# Editing a nanobody against a DUF6883 protein

The target is a DUF6883 domain-containing protein from Lactiplantibacillus sp. 231-9.

Target sequence (possibly a single domain): MSEFIDKKHMPDFDKIQEMKYNRTKDWCNLHLDYLRQNRLKNHPELALPNLDNLDLPIAKFTKYLFNSISKKGWSKGSLIVSKLGINADNYQKLQNIIMDSASKYPAIAKGSNKQGKLYQQNIIVYDKDNRATNMLVGWIDDHGSTRMTTAYIEEARDGH

Starting nanobody, numbered sequentially along the chain: QVQLVESGGGLVQSGDSLRLSCTASGRILSSYDVGWYRQAPGKRRELVADINTDGNTYYADSVKGRFTISRDNTKDTVYLQMNSLKPEDTAVYYCNALNIDANDEYWGKGTQVTVSS

Predicted starting complex, target first:
């Protein structure tokens, strides 16, 4: 008989709502992945410059992103640790992801500074649960060498 | 073009001390985060110690309590004092200077440290 239903054993409603939100966001990021790669296919002029001369400096990973004394860098890197499981000991995994992604996504020009021309690239990476996650990668074209300036997890604007 | 020059490496016995120096060819290091990396044969280059422009320091767990990084901006030089050396500290030690805001970076050519048992 159902008269003895213990409400303490009912599923946590807030946990169920969080699970539904996470699946919706994952689907949106997978859709963005397709749209972005298709945009580059149809607009090859949006390719990141110097794809055969990319530089991902180890100091940006080891002294900036994954170094606790770099307050600005660690605010970015700590989220990468928690979501992707990538840290100072295995940062090469992130280097490989960014290298493999560089030719697949559009690069958006962001002006220039004394060192060169600046670009942003939004890429899709997969977290520890194999869920699609948006990452923003900063680049500078410095006289024919394209060097990574930053990388961080940034929510796509699909949650409005 | 700026060049970083490391010095102070050598062959020592377990338990000994060494002091590495990293000097810039210009007076630029005051605006840079300066660190020491090391690379043993067959291993990846790893950050050992770092000192930022505010004087805050970072140490890898493997060297905490044994190594001390310091900066002398009047000499454009960064030091790594390495005490209680172990055979596993054997590596080429590289100086790195990074200005995050300028996206500007320099590496030294490295100095060998060999610690025998």
């Amino acid at each position: 008989m159902s008269e003895f239903i213990d409400k303490k054993h009912m599923p946590d409603f807030d946990k169920i709502q969080e699970m539904k939100y996470n699946r919706t966001k994952d689907w949106c990021n997978l859709h963005l992945d397709y749209l972005r790669q298709n945009r580059l296919k149809n607009h090859p002029e949006l390719a990141l410059p110097n794809l055969d001369n990319l530089d991902l400096p180890i100091a940006k990973f080891t002294k900036y992103l994954f170094n606790s004394i770099s307050k600005k860098g660690w605010s970015k890197g700590s989220l990468i640790v928690s979501k992707l499981g990538i840290n100072a000991d295995n940062y090469q995994k992130l280097q490989n992801i960014i290298m493999d992604s560089a030719s697949k996504y559009p690069a958006i020009a962001k002006g220039s500074n004394k060192q060169g021309k600046l670009y942003q690239q939004n890429i899709i990476v997969y977290d520890k649960d194999n869920r699609a996650t948006n990452m923003l990668v900063g680049w500078i074209d410095d006289h024919g060498s394209t060097r990574m300036t930053t990388a961080y997890i940034e929510e796509a604007r699909d949650g409005h | 073009q700026v060049q970083l020059v490391e010095s102070g490496g050598g062959l020592v016995q377990s338990g000994d001390s060494l002091r590495l120096s990293c000097t810039a060819s210009g007076r630029i290091l005051s605006s840079y985060d300066v660190g020491w990396y090391r690379q043993a044969p067959g291993k990846r280059r790893e950050l050992v110690a770092d000192i930022n422009t505010d004087g805050n320091t970072y140490y890898a767990d493997s060297v905490k309590g044994r190594f001390t990084i310091s900066r002398d901006n009047t000499k454009d030089t960064v030091y790594l004092q390495m005490n209680s050396l172990k055979p596993e500290d054997t590596a080429v030690y590289y100086c790195n200077a990074l200005n995050i805001d300028a996206n500007d970076e320099y590496w030294g050519k490295g100095t060998q440290v060999t610690v025998s048992s």

However believable they seem, all structures and binding effects here are computed, not measured.

## Trial 1: Gly35Thr, Asp50Glu, Ile100Thr

What happens with an edit in each of the binder's three CDR loops?

Result: The combination is predicted to diminish binding sharply, and the starting sequence remains the working design.

Originally, the binder's Asp50 forms a salt bridge with target Lys63, Gly35 grazes that lysine, and Ile100 rests against target Tyr64. The variant has no dependable modelled placement, so its contacts are unknown. Glutamate keeps the charge but lengthens the reach, while threonine adds bulk at 35 and reduces nonpolar surface at 100. Any of these could be responsible.

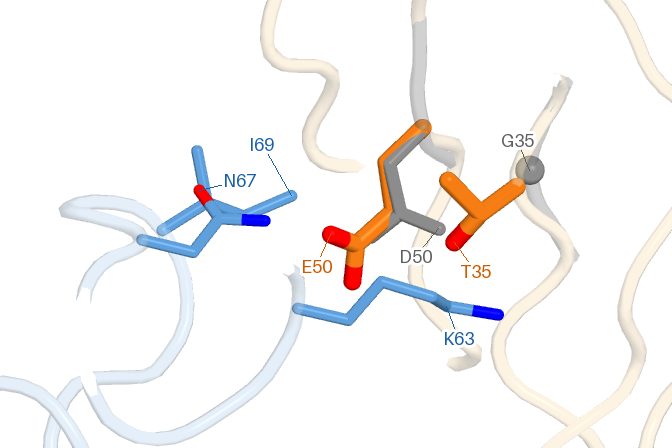
Asp50Glu and Gly35Thr overlaid on the earlier pose, with old side chains gray, new ones orange, and target Lys63, Asn67 and Ile69 blue. These views use one predicted model apiece and draw its polar contacts as dashes; a bond that most other predictions lack is treated as absent in the text.

## Trial 2: Val34Tyr, Tyr58Asp, Ile100Leu

How does the binder respond to a larger residue in CDR1, an acid in CDR2 and an isomer in CDR3?

Result: Predicted binding diminishes greatly, so the edits are dropped.

In the working design, Val34 only brushes target Lys63, Tyr58 lies against target Asn67 and Ile69, and Ile100 meets target Tyr64. Aspartate seems a poor partner for nonpolar Ile69, and tyrosine may crowd position 34. With no credible structure for the variant, these remain guesses.

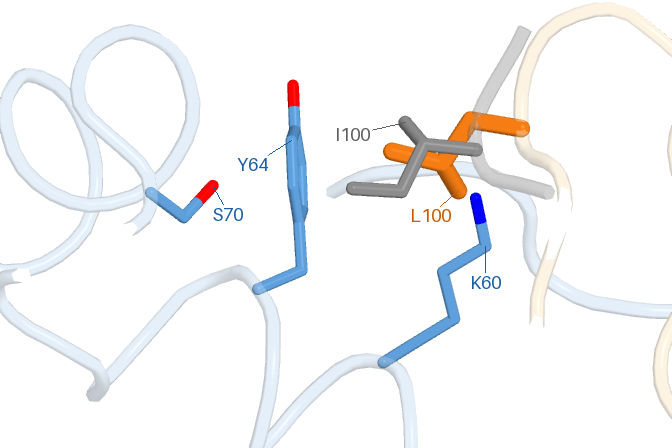
Ile100Leu overlaid on the earlier pose, beside target Lys60, Tyr64 and Ser70.

## Trial 3: Val34Met, Tyr58Phe, Asp104Val

What follows from making three edits to nonpolar residues?

Result: These edits are predicted to diminish binding severely and are not kept.

Phenylalanine preserves the binder ring that meets target Asn67 and Ile69, removing only its hydroxyl. The binder's Val34 makes marginal contact, and Asp104 has no consistent target partner. The changes look mild at the interface, yet the complex becomes uncertain. The old contacts do not explain why.

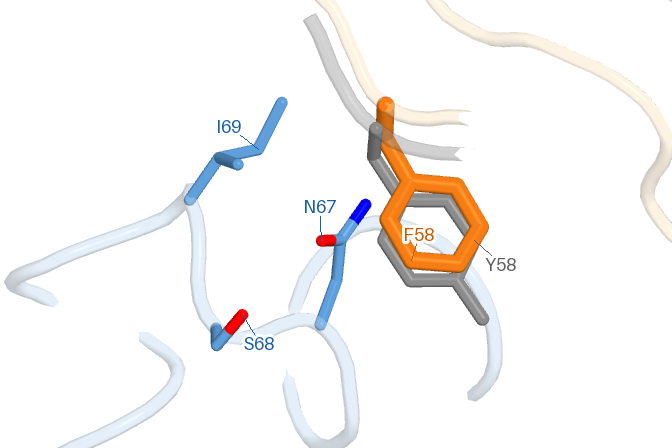
Tyr58Phe beside target Asn67, Ser68 and Ile69.

## Trial 4: Asp33Thr

What does replacing this CDR1 acid with a neutral residue do?

Result: On its own, the edit is predicted to diminish binding greatly. Asp33 stays in the working design.

The binder's Asp33 hydrogen-bonds to target Lys63 through its backbone, which threonine could also do in principle. No trustworthy pose emerges, however. Losing a negative charge near the lysine might matter in this sequence, but the contacts establish no cause.

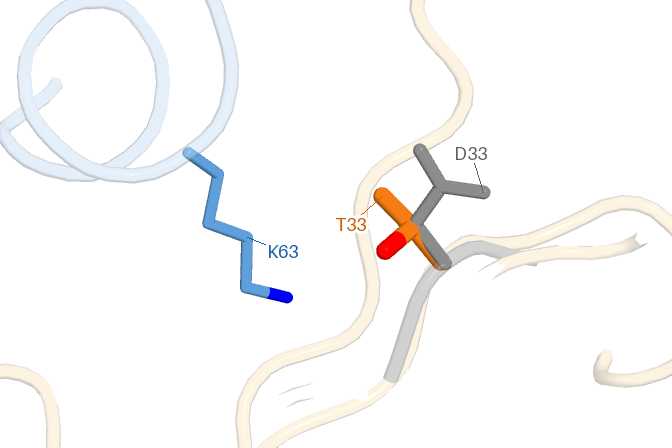
Asp33Thr beside target Lys63.

## Trial 5: Leu98Tyr

How does an aromatic ring fare at this CDR3 position?

Result: Binding is expected to diminish steeply, and the edit is discarded.

The binder's Leu98 nestles against Ala59 and Lys63 on a target helix. Lysine has a hydrocarbon stem beneath its charged tip, so both are suitable neighbours for leucine. The tyrosine variant cannot be placed reliably, suggesting that this spot needs a compact nonpolar side chain.

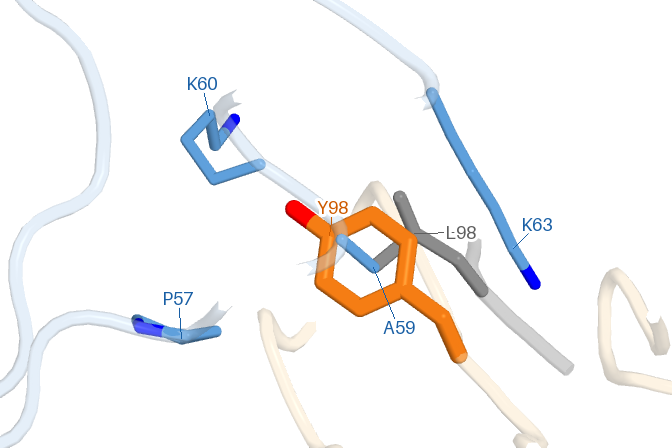
Leu98Tyr with target Pro57, Ala59, Lys60 and Lys63.

## Trial 6: Asn56Phe, Asn96Asp, Glu105Pro

What is the effect of a ring in CDR2 together with an acid and a proline in CDR3?

Result: The set is predicted to diminish binding heavily and is left behind.

The binder's Asn96 hydrogen-bonds to target Lys63 through both backbone and side chain. Asn56 skims target Ile69, and Glu105 skims target Pro57 and Ala59. Aspartate might attract the lysine, but it gives up the amide's hydrogen-bond donor, and proline constrains the backbone. The variant's pose is too uncertain to assign blame.

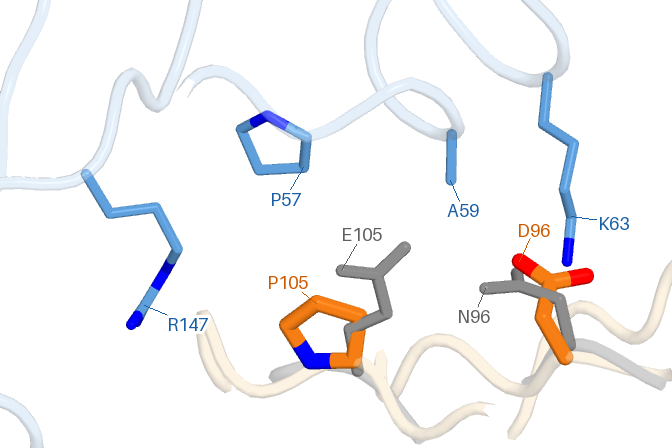
Asn96Asp and Glu105Pro overlaid on the earlier pose, with target Pro57, Ala59, Lys63 and Arg147.

## Trial 7: Val34Met

What does this CDR1 edit from trial 3 do alone?

Result: It is predicted to diminish binding sharply, so Val34 stays.

The binder's Val34 hardly reaches target Lys63, yet methionine leaves the complex without a convincing arrangement. Position 34 usually points into a nanobody's core, so a longer side chain may shift neighbours that face the target. This edit alone could account for trial 3, which therefore says little about Tyr58Phe or Asp104Val.

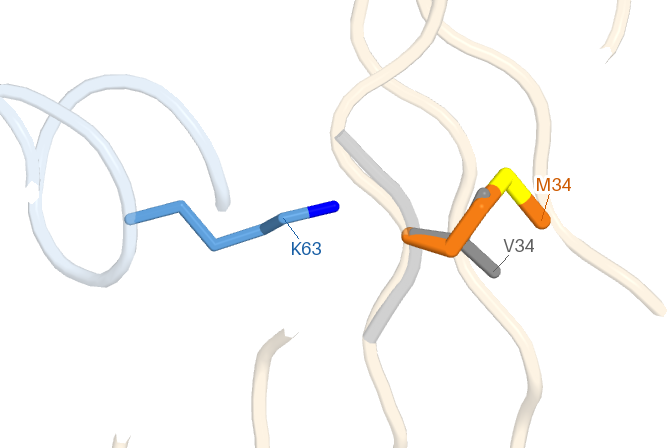
Val34Met near target Lys63.

## Trial 8: Gly35Tyr

What happens when the smallest residue gives way to one of the largest in CDR1?

Result: The prediction is for greatly diminished binding, and the working design is unchanged.

The binder's Gly35 lies just within reach of target Lys63, and the tyrosine variant yields no reliable complex. Glycine probably leaves room for the lysine to reach its other partners. That reading also fits the threonine in trial 1.

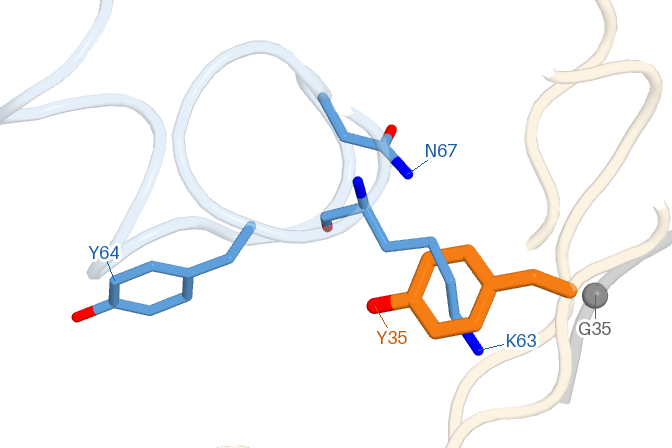
Gly35Tyr overlaid on the earlier pose, with target Lys63, Tyr64 and Asn67.

## Trial 9: Leu29Phe, Asp33Thr, Asn56Asp

How does Asp33Thr fare alongside another CDR1 edit and a CDR2 acid?

Result: Together they are predicted to boost binding, and all three enter the working design.

The binder's Thr33 retains the backbone hydrogen bond to target Lys63 and now also rests against that residue. Asp56 sits closely against target Ile69, which Asn56 only skimmed. Neither leucine nor phenylalanine at 29 makes lasting target contact.

Since Asp33Thr alone diminished predicted binding, its effect depends on its companions. Asp56 may restore lost negative charge, or Phe29 may brace CDR1, but neither edit is isolated.

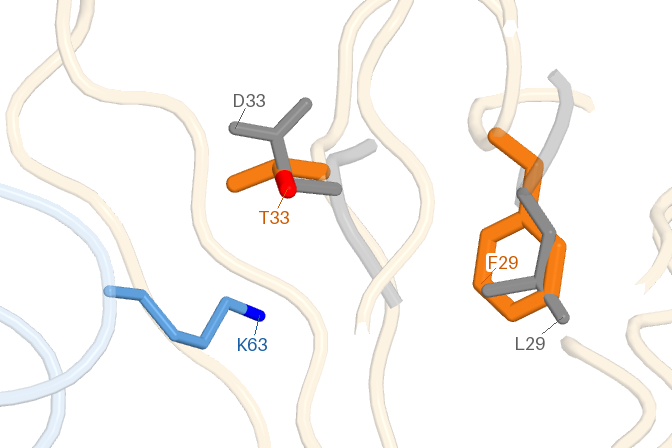
Asp33Thr and Leu29Phe, with target Lys63.

## Trial 10: Glu105Ile

What comes of trading this CDR3 acid for a branched hydrocarbon?

Result: The trade is predicted to diminish binding markedly and is not carried forward.

The binder's Glu105 makes only glancing contact with target Pro57 and Ala59. Those nonpolar neighbours might seem to suit isoleucine, but the variant has no dependable pose. Glutamate may support the loop's shape or complement nearby positive charge; its direct contacts do not explain the loss.

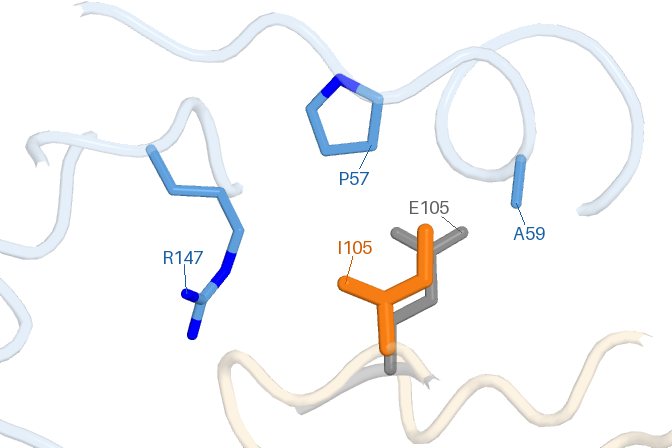
Glu105Ile overlaid on the earlier pose, near target Pro57, Ala59 and Arg147.

## Trial 11: Tyr58Leu

What does a smaller, aliphatic side chain do at this CDR2 position?

Result: Leucine is predicted to boost binding and joins the working design.

The binder's Tyr58 lay against Asn67 and Ile69 in a target loop. Leu58 keeps the Ile69 contact, a natural nonpolar pairing. Elsewhere, Asp50 gains a hydrogen bond to target Asn67, Thr33 trades close packing for a side-chain hydrogen bond to target Lys63, and Ile100 reaches target Lys60. The binder's Tyr37 loses contact with target Ala59. Removing the ring plausibly lets the interface settle into a better fit.

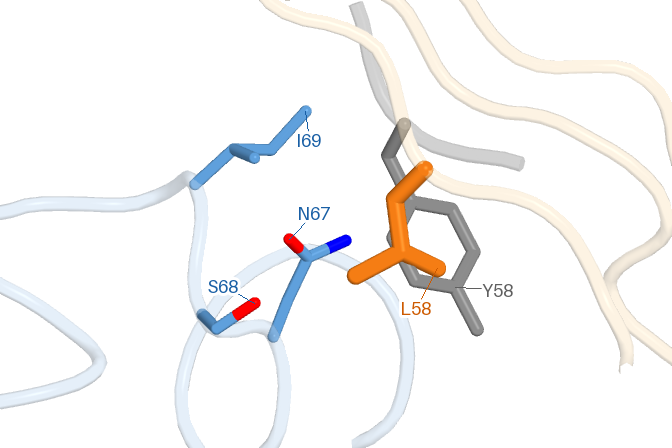
Tyr58Leu beside target Asn67, Ser68 and Ile69.

## Trial 12: Val34Gln, Asn96Asp, Leu98Glu

How do a polar CDR1 residue and two CDR3 acids affect the complex?

Result: Modelled binding diminishes drastically, and none of the edits is retained.

All three binder positions border target Lys63: Val34 lightly, Asn96 through hydrogen bonds, and Leu98 through nonpolar contact that extends to target Ala59. The variant cannot be positioned with confidence. Added acids may crowd like charges around Asp50 while sacrificing leucine's fit, though Val34Gln could equally be the cause.

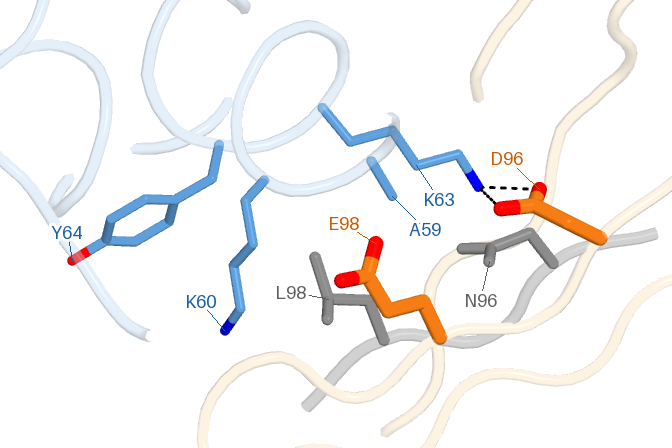
Leu98Glu and Asn96Asp with target Ala59, Lys60, Lys63 and Tyr64.

## Trial 13: Asp50Pro, Ile51Val, Asp54Thr

What happens when three CDR2 residues change at once?

Result: The edits are predicted to diminish binding greatly and are set aside.

In the working design, Asp50 forms a salt bridge with target Lys63, hydrogen-bonds to target Asn67 and touches target Ile69. Ile51 brushes Ile69, and Asp54 pairs with target Lys71. No credible pose remains after the edits. Removing both acids is a likely cause, although proline could also distort the binder's strand.

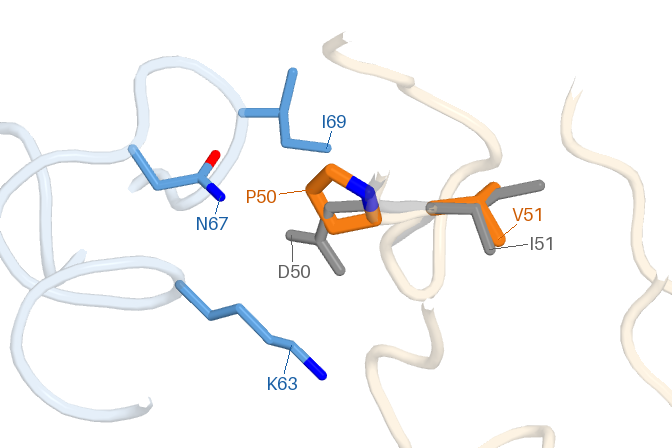
Asp50Pro and Ile51Val overlaid on the earlier pose, with target Lys63, Asn67 and Ile69.

## Trial 14: Leu58Gly

What follows from shrinking this CDR2 position further?

Result: Glycine is expected to diminish binding sharply, so leucine stays.

The binder's Leu58 covers target Ile69. Glycine offers no side chain and loosens the backbone, and the modelled placement becomes unreliable. Taken with trial 11, this suggests that the site wants a medium-sized nonpolar group.

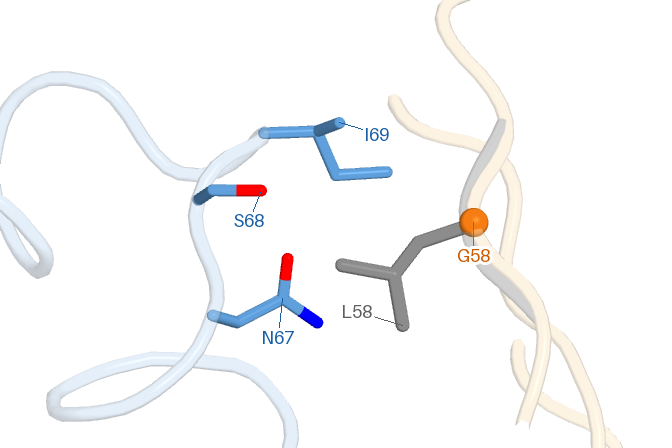
Leu58Gly overlaid on the earlier pose, beside target Asn67, Ser68 and Ile69.

## Trial 15: Asn96Gln

What does lengthening this CDR3 amide by one carbon do?

Result: Predicted binding diminishes steeply, and Asn96 is retained.

The binder's Asn96 holds target Lys63 with backbone and side-chain hydrogen bonds. Glutamine offers the same chemical group but produces no convincing complex, so exact reach probably matters. Both Asn96Asp variants also fared badly, although their other edits leave the role of charge unresolved.

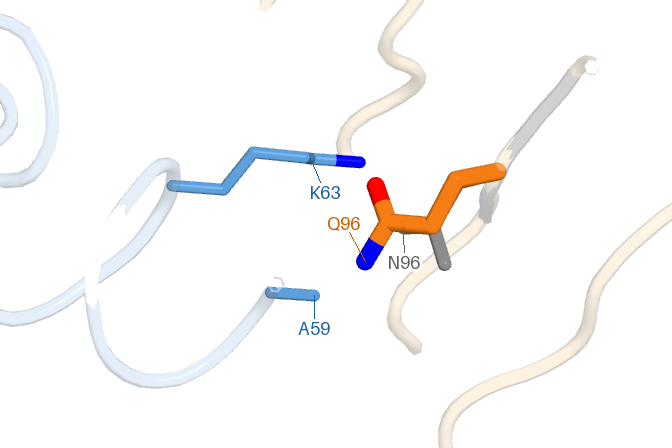
Asn96Gln overlaid on the earlier pose, with target Ala59 and Lys63.

## Trial 16: Asn103Asp

What is the effect of turning this CDR3 amide into an acid?

Result: The edit is predicted to boost binding and becomes part of the working design.

The binder's Asn103 made a backbone hydrogen bond to target Arg147 and rested against target Thr149. Asp103 instead forms salt bridges with target Lys60 and Arg147, while its backbone hydrogen-bonds to target Gln115. The gain likely comes from placing a negative charge between basic residues with almost no change in size.

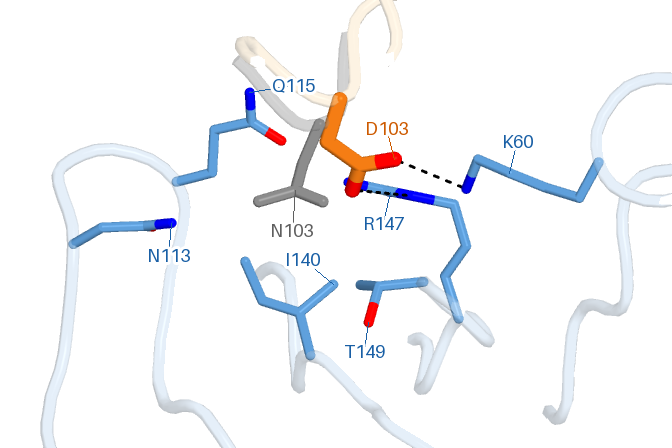
Asn103Asp with target Lys60, Gln115, Arg147 and Thr149.

## Trial 17: Asp50Gly

What happens if this CDR2 side chain is removed?

Result: Its removal is predicted to diminish binding severely, and Asp50 stays.

Glycine cannot supply the binder's salt bridge to target Lys63 or its side-chain hydrogen bond to target Asn67, and no trustworthy pose is found. The short acid appears to tie the target's helix and loop to the binder. The glutamate and proline variants agree with this reading, though both carried other edits.

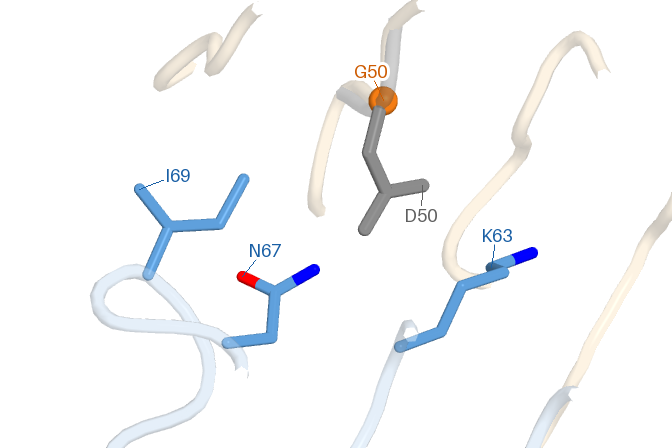
Asp50Gly overlaid on the earlier pose, with target Lys63, Asn67 and Ile69.

## The final design

The best design comes from trial 16 and carries Leu29Phe, Asp33Thr, Asn56Asp, Tyr58Leu and Asn103Asp. Together these are predicted to boost binding greatly over the start, with a confidently modelled interface.

Final sequence: QVQLVESGGGLVQSGDSLRLSCTASGRIFSSYTVGWYRQAPGKRRELVADINTDGDTLYADSVKGRFTISRDNTKDTVYLQMNSLKPEDTAVYYCNALNIDADDEYWGKGTQVTVSS

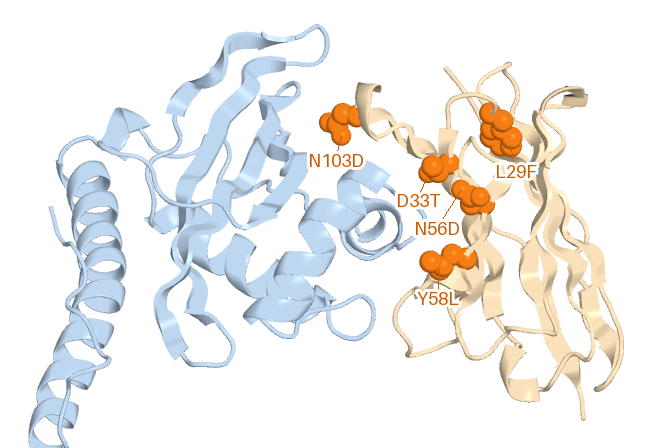
The final complex, with the target pale blue, the binder pale orange and the side chains that differ from the start as orange spheres.

## What this target wants

The predictions favor a close fit around target Lys63. The binder supplies a short acid at 50, a short amide at 96, a compact nonpolar side chain at 98 and open space at Gly35. Thr33 adds hydrogen bonding, but is favored only in combination with other edits.

At target Ile69, the predictions favor leucine at binder position 58, and between target Lys60 and Arg147, aspartate at 103. Binder Ile100 meets target Lys60 and Tyr64, and Asp101 pairs with target Lys72. Framework residues Tyr37, Arg45, Leu47 and Trp107 cover the target helix around Ile58 and Thr62, though they go untested.

Edits to avoid, by these predictions, include added bulk at binder positions 34, 35, 96 and 98, glycine at 50 or 58, and isoleucine at 105. Even a residue with little target contact can matter, and a negative charge is best placed where a basic partner is within reach and no snug nonpolar contact is lost.